Side-chain edits to a minibinder against a YigZ family protein

The target was a YigZ family protein from Tissierellia: MDIKPFKSVQSTEEFRYEIKKSVFLSEARMIQSEEDAEKFINYVKEKHPKATHHCYAYTFDVGGLREKAEDDGEPSGTAGLPILKALKMNELQNCMIVVTRYYGGIKLGAGGLTRAYMSSATGVIEYAGIRSFKTFYDIMINVGYDLYDIILNYINNAEIQILDTEFYEDIKVVVTVPEKTKDKFISDIADLTSGTAKTEIIKEVLR

The starting design was a 79-residue minibinder: GVDLKKVLEEFLGVYEELKQNPEAFEEYVRYIGEEYTEEEIQMIFDEFFKYAEERGDEEMLDFLHYLLFRISVYKQKHQ

Here is the predicted structure of the unmutated complex.
Amino acid sequence: MDIKPFKSVQSTEEFRYEIKKSVFLSEARMIQSEEDAEKFINYVKEKHPKATHHCYAYTFDVGGLREKAEDDGEPSGTAGLPILKALKMNELQNCMIVVTRYYGGIKLGAGGLTRAYMSSATGVIEYAGIRSFKTFYDIMINVGYDLYDIILNYINNAEIQILDTEFYEDIKVVVTVPEKTKDKFISDIADLTSGTAKTEIIKEVLR
Amino acid sequence: GVDLKKVLEEFLGVYEELKQNPEAFEEYVRYIGEEYTEEEIQMIFDEFFKYAEERGDEEMLDFLHYLLFRISVYKQKHQ
Repeated sequence: MDIKPFKSVQSTEEFRYEIKKSVFLSEARMIQSEEDAEKFINYVKEKHPKATHHCYAYTFDVGGLREKAEDDGEPSGTAGLPILKALKMNELQNCMIVVTRYYGGIKLGAGGLTRAYMSSATGVIEYAGIRSFKTFYDIMINVGYDLYDIILNYINNAEIQILDTEFYEDIKVVVTVPEKTKDKFISDIADLTSGTAKTEIIKEVLR
Repeated sequence: GVDLKKVLEEFLGVYEELKQNPEAFEEYVRYIGEEYTEEEIQMIFDEFFKYAEERGDEEMLDFLHYLLFRISVYKQKHQ
């Protein structure tokens, strides 16, 4: 199943936002399934077992768009939807944010609560950073020793990343190539080696 | 400690500039983040929110939420 290019969080760290004695602890994680989402929320609940609320939202598009917003006992629409809005405003996909609240004894009102969850979600996105994921193909090249230097020079000049190199009867070089340039890369390898090198796509991956 | 009335008066004096000038806004975030502890920032913003709430100033309340969020990001990135 083809996974489309997307933006998500670069790392997973905890962001803290405090307002009117309430503490909001947010954490973001890349997910690709409802199972991933369940594991993440369970992890957060174990990390913060005494917190009053563990609110969350996610969006992912693996086999179709799936979205969820959860208020976890906060007034309807005051937590999950603001978190989901933060994900969408930042154009994030395949991402889940959990915001854990420790109630501080001072009521925020619906408007204040909505803004606190929005701020907490936006804050963890900024703190974790945003990374773009694009389709790459891992390609194995089998080439003779006499043509290896030509292939290596081409790969280096094109700034293509080498993942592995193994030396046997011939040389096996594994590279990763963006989808946009995959066909040109394969064609160029064939041209440079007069068709004697063998190329094989061994993996389609987001990088 | 912190002279909350003085900090509030200073904020009110720059509020319109902070809304209109991104460079001034970021400088203010850095200033507050560098000059005050997290506890002091909470006291300051309690006073700011009180001022805006007493006047029903929804625009200022929105701005204060955003400002406090930006200061929180600053503090965590520079800890």

The site combined a target strand, F15 to I19, with the loop residue K20 and a helical face running from G112 to Y127. Binder helix 3 lay along the strand and reached K20, while helix 4 covered the largely nonpolar surface between strand and helix, flanked by the target's R115 and E126. All structures and binding outcomes were computed, not measured. Each variant was made from the best design so far, which I call the template.

The first edit, L68->V, shortened a helix 4 leucine that rested on target Y17 and I19. Compared with the template, it was predicted to reduce affinity sharply. The binder could no longer be placed reliably on the target. Valine is shorter and branches close to the backbone, so it probably failed to reach the strand, and it also suits a helix less well.

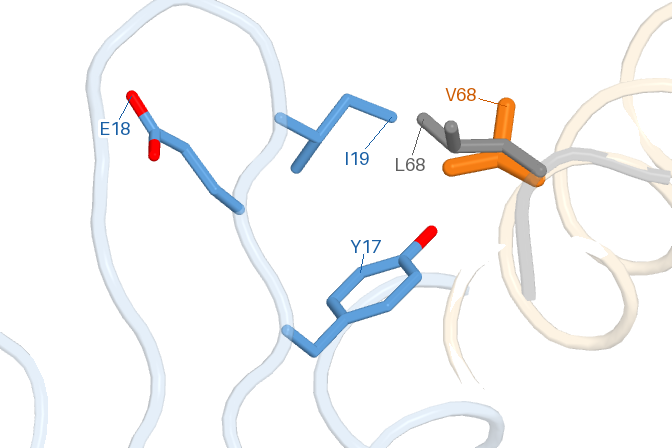
Binder edit L68->V near target Y17, E18 and I19, with the old side chain in gray, the new one in orange and target residues in blue. Here and below, any dashes link polar atoms that lie close in one sampled model; the text follows the consensus of the predictions, so the two can differ.

D46->L replaced a helix 3 aspartate that only grazed target K20 and K21. This was a predicted upgrade to binding, and the variant became the template. The leucine settled against K20, and elsewhere binder E58 gained a salt bridge to target R115. A lysine has a long hydrocarbon stem beneath its charge, and leucine likely made better use of that surface.

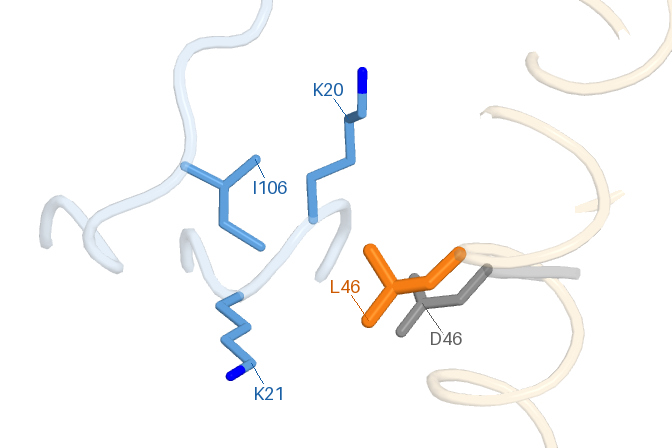
Binder edit D46->L beside target K20, K21 and I106.

H65->W changed a helix 4 histidine nestled against target I19, G112 and R115. The edit rendered the modelled binder far less sticky toward the target. No dependable binding arrangement emerged. I suspect the indole was too bulky for this spot between strand and helix, and could not reproduce the histidine's polar interactions.

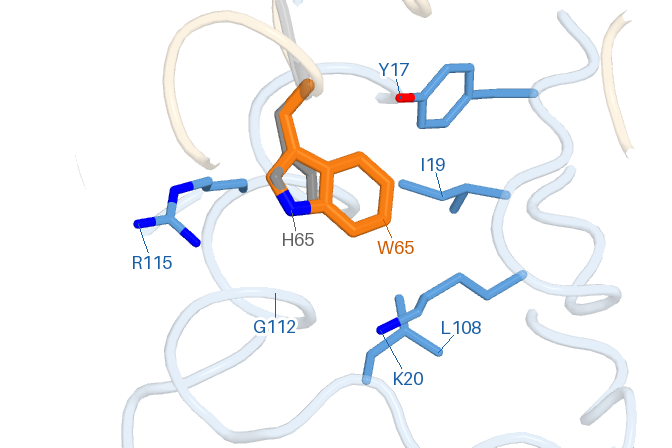
Binder edit H65->W, overlaid on the earlier design's pose, among target Y17, I19, G112 and R115.

E58->D shortened the helix 4 glutamate that now paired with target R115. Predicted affinity stayed about level, and the template was kept. The aspartate made no consistent contact with the target, so the direct salt bridge seemed dispensable here, perhaps because a negative charge remained in the neighbourhood of the arginine.

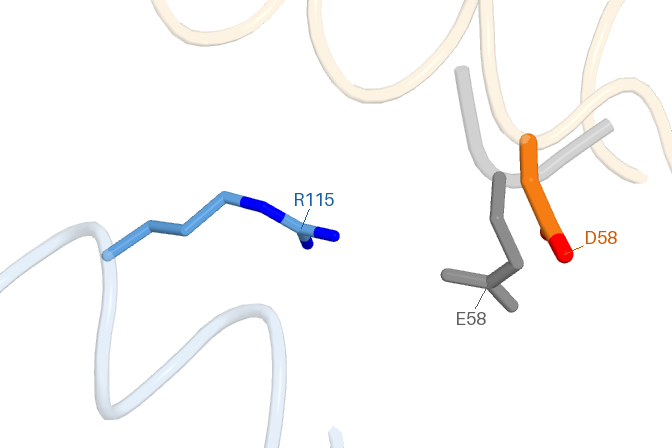
Binder edit E58->D with target R115.

Q42->N trimmed a helix 3 glutamine that lay against target E18 and hydrogen-bonded to its backbone. What this did to computed binding was essentially nothing, so the template retained Q42. The asparagine still touched E18 and hydrogen-bonded to it, although binder F69 lost contact with target F15. Either amide apparently served at this part of the strand.

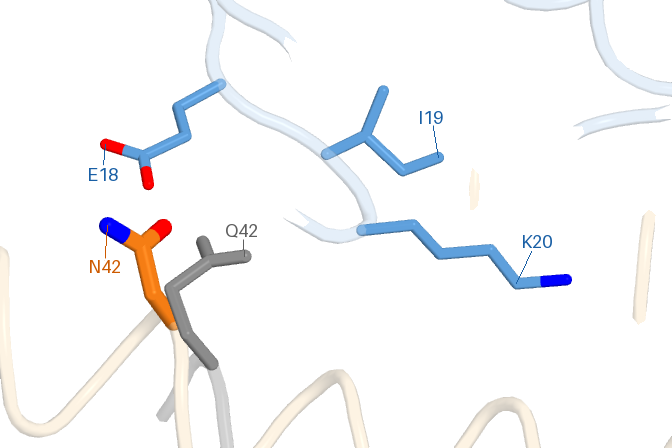
Binder edit Q42->N alongside target E18, I19 and K20.

R70->L put leucine in place of a helix 4 arginine that formed a salt bridge with target E126. Relative to the template, it was predicted to lower affinity greatly. The calculation gave no trustworthy complex. The simplest reading is that E126 needed a positive partner at this position, and leucine offered its carboxylate neither charge nor hydrogen bonds.

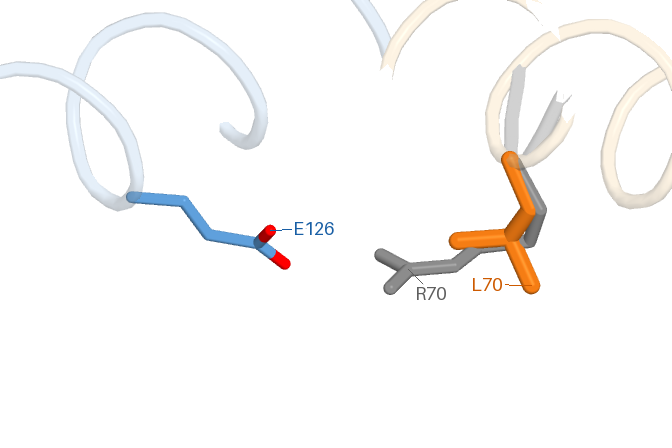
Binder edit R70->L, overlaid on the earlier design's pose, with target E126.

Q76->Y altered a glutamine late in helix 4 that touched target F15 and hydrogen-bonded to the backbone of target R16. It amounted to a severe downgrade in predicted binding, with the binder's position left uncertain. A backbone partner has little freedom to adjust, and the large, rigid tyrosine probably could not put a polar group where the amide had been.

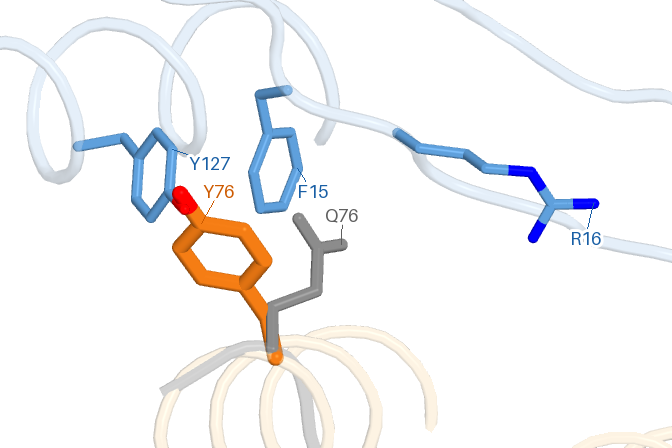
Binder edit Q76->Y, overlaid on the earlier design's pose, near target F15, R16 and Y127.

E53->G removed the helix 3 side chain that formed a salt bridge with target K20. This left the binder much less sticky in the prediction, and without a well-defined docking position. Glycine both deletes the charge and tends to loosen a helix, and either effect could have been responsible.

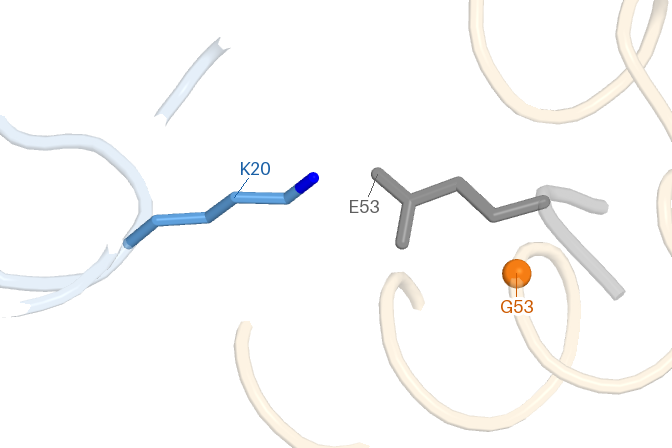
Binder edit E53->G with target K20.

R70->K exchanged the binder arginine paired with target E126 for a lysine. Predicted affinity improved over the template, and the edit was carried forward. The lysine kept the salt bridge while its helix 4 neighbours rearranged: F69 traded target F15 for E126, S72 moved from target Y17 to F15, and V73 picked up target G123. Taken with the leucine result, this suggested that the charge mattered and that a slimmer cation let the helix seat better.

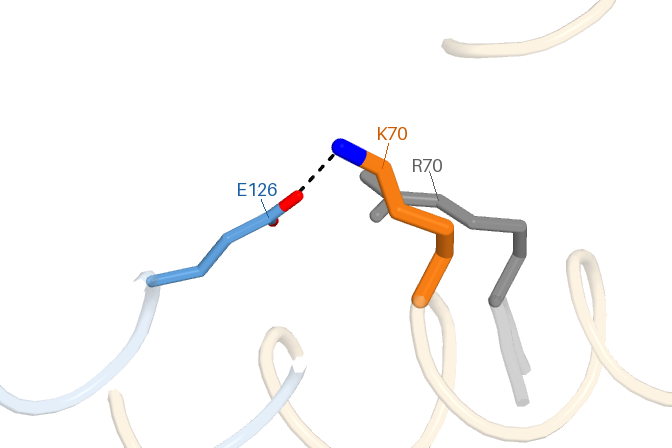
Binder edit R70->K with target E126.

H65->L substituted leucine for the binder histidine, which in this template touched target I19 and R115. Its effect on computed binding was to reduce it drastically, and no convincing bound arrangement remained. Since both a large aromatic and a medium aliphatic side chain had fared badly, the position likely depended on histidine's particular combination of a compact ring and hydrogen-bonding nitrogens.

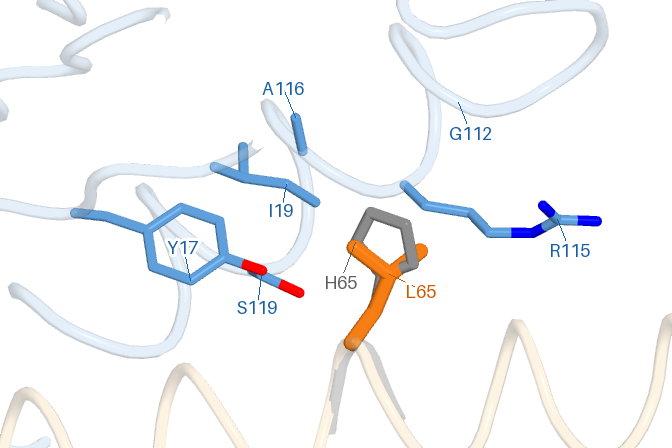
Binder edit H65->L among target Y17, I19, G112, R115, A116 and S119.

E58->Q turned the binder glutamate bridging to target R115 into a neutral amide of similar size. Compared with the template, it was predicted to weaken affinity by a wide margin. The glutamine only brushed R115, and the packing gains that had accompanied K70 disappeared. New contacts, including binder E38 to target R16 and binder Q76 to the backbone of target E14, evidently did not compensate. Aspartate had been tolerated, albeit in an earlier template, so charge probably mattered more than length here.

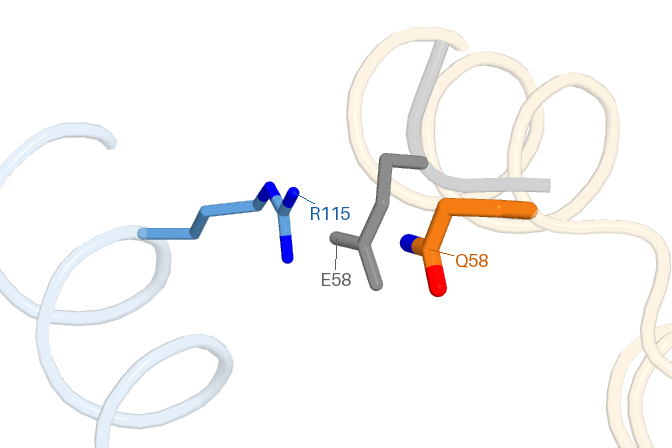
Binder edit E58->Q with target R115.

L68->F enlarged the binder leucine lying on target Y17 and I19. This was a predicted downgrade, though milder than with valine. The ring kept both contacts and added target E18, but binder H65 came away from I19 and binder K70 lost its salt bridge to target E126. The extra bulk seemed to shift helix 4, buying a local contact at the expense of others along its length.

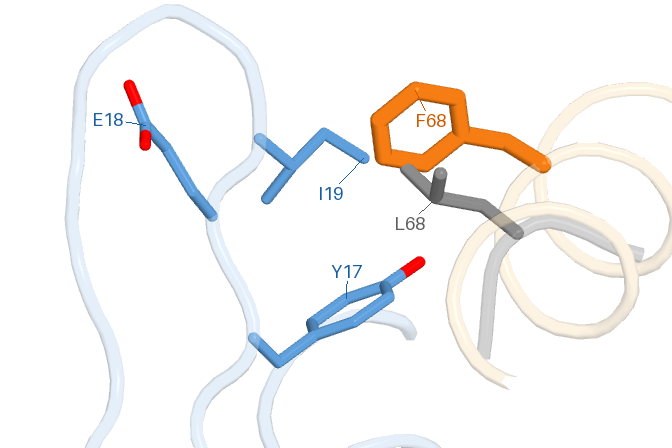
Binder edit L68->F against target Y17, E18 and I19.

Q76->D replaced the binder glutamine that by now touched target F15, R16 and Y127 and still hydrogen-bonded to the R16 backbone. The modelled binder became far less sticky, and its placement could not be trusted. Aspartate is shorter, charged and normally unable to donate a hydrogen bond. Like tyrosine, it probably could not maintain the link to the strand's backbone.

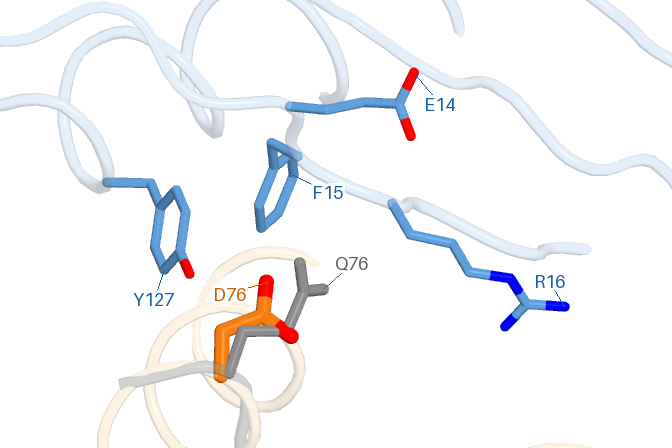
Binder edit Q76->D, overlaid on the earlier design's pose, near target E14, F15, R16 and Y127.

F49->L swapped out a helix 3 phenylalanine that leaned on target I19 and K20. Expected affinity rose above the template's, and this variant took its place. The leucine held both contacts, and binder L61 now reached target R115. The aromatic ring was apparently unnecessary, and a smaller hydrophobic side chain may have let the neighbouring helix approach more closely.

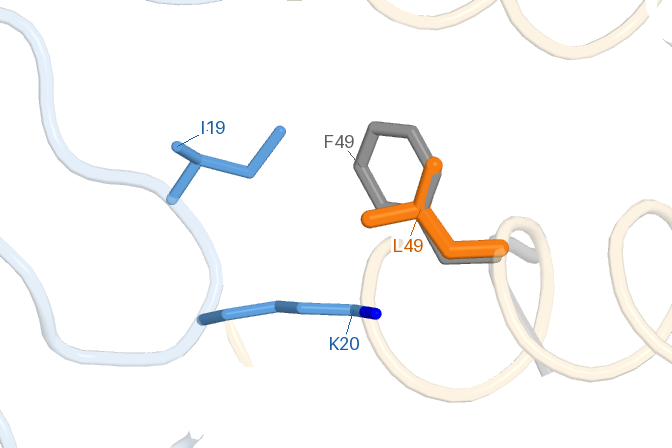
Binder edit F49->L against target I19 and K20.

F69->K changed a helix 4 phenylalanine that spread across target Y17, S119, T122, G123 and E126. What it did to predicted binding was reduce it heavily. Yet the lysine touched the same residues and even formed a salt bridge with E126, so the contacts alone did not explain the loss. Most likely, stripping water from a charged side chain on this mostly uncharged patch cost more than the bridge returned.

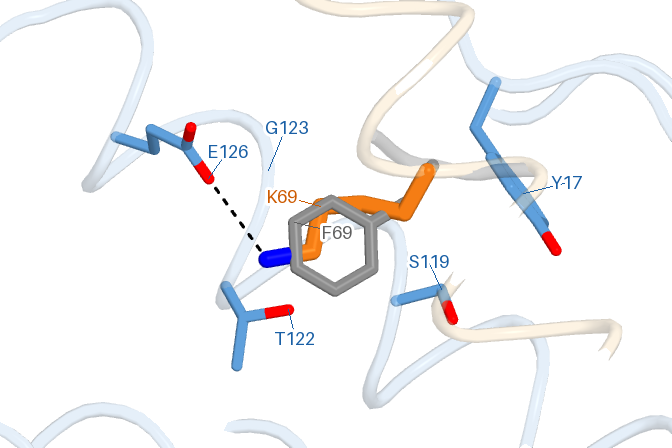
Binder edit F69->K among target Y17, S119, T122, G123 and E126.

F69->M placed methionine at the same binder position, where the ring spanned target Y17 and the helical face. It was predicted to enhance affinity over the template, and was adopted. The methionine kept target Y17, S119, T122 and G123 and gave up E126. Being flexible like lysine but uncharged, it plausibly followed the surface around these small helical residues better than a rigid ring.

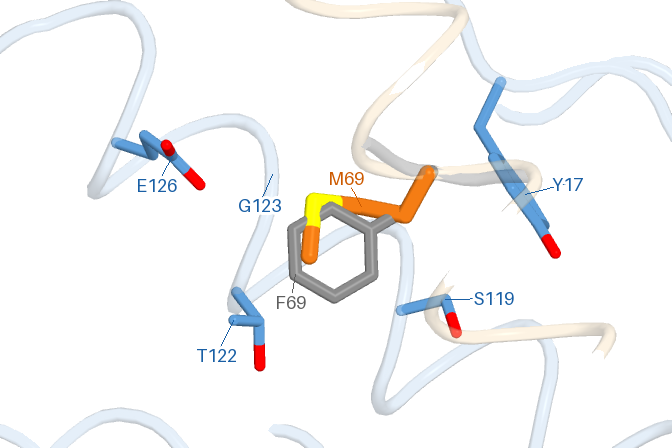
Binder edit F69->M among target Y17, S119, T122, G123 and E126.

The best design overall carried D46->L, F49->L, F69->M and R70->K, and was predicted to bind far better than the start, with a confidently modelled interface: GVDLKKVLEEFLGVYEELKQNPEAFEEYVRYIGEEYTEEEIQMIFLEFLKYAEERGDEEMLDFLHYLLMKISVYKQKHQ

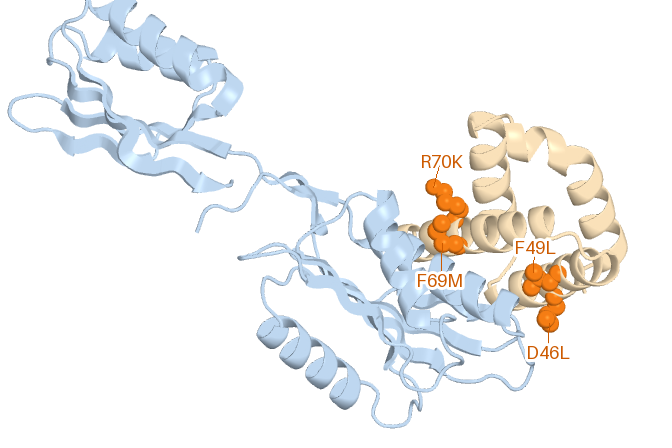
The whole final complex, with the target in pale blue, the binder in pale orange and side chains that differ from the start as orange spheres.

For this target, the predictions favored a nonpolar centre built from medium-sized side chains. On the binder, that meant L68 on target Y17 and I19, L49 on target I19 and K20, L46 against K20, and M69 between Y17 and the target helix. They also favored keeping binder H65, which in the final model hydrogen-bonded to target Y17 and lay against I19, R115 and A116, and binder Q76, with its bond to the target R16 backbone. Binder position 42 accepted either amide.

Around that centre, the predictions favored complementary charges: binder E53 facing target K20, an acid at binder position 58 joining D62 near target R115, and a cation at binder position 70, preferably lysine, facing target E126. They argued against neutralizing positions 53, 58 or 70, shrinking or enlarging L68, making H65 hydrophobic, exchanging Q76 for tyrosine or aspartate, and putting a lysine into the patch at position 69, even though it gained a salt bridge there.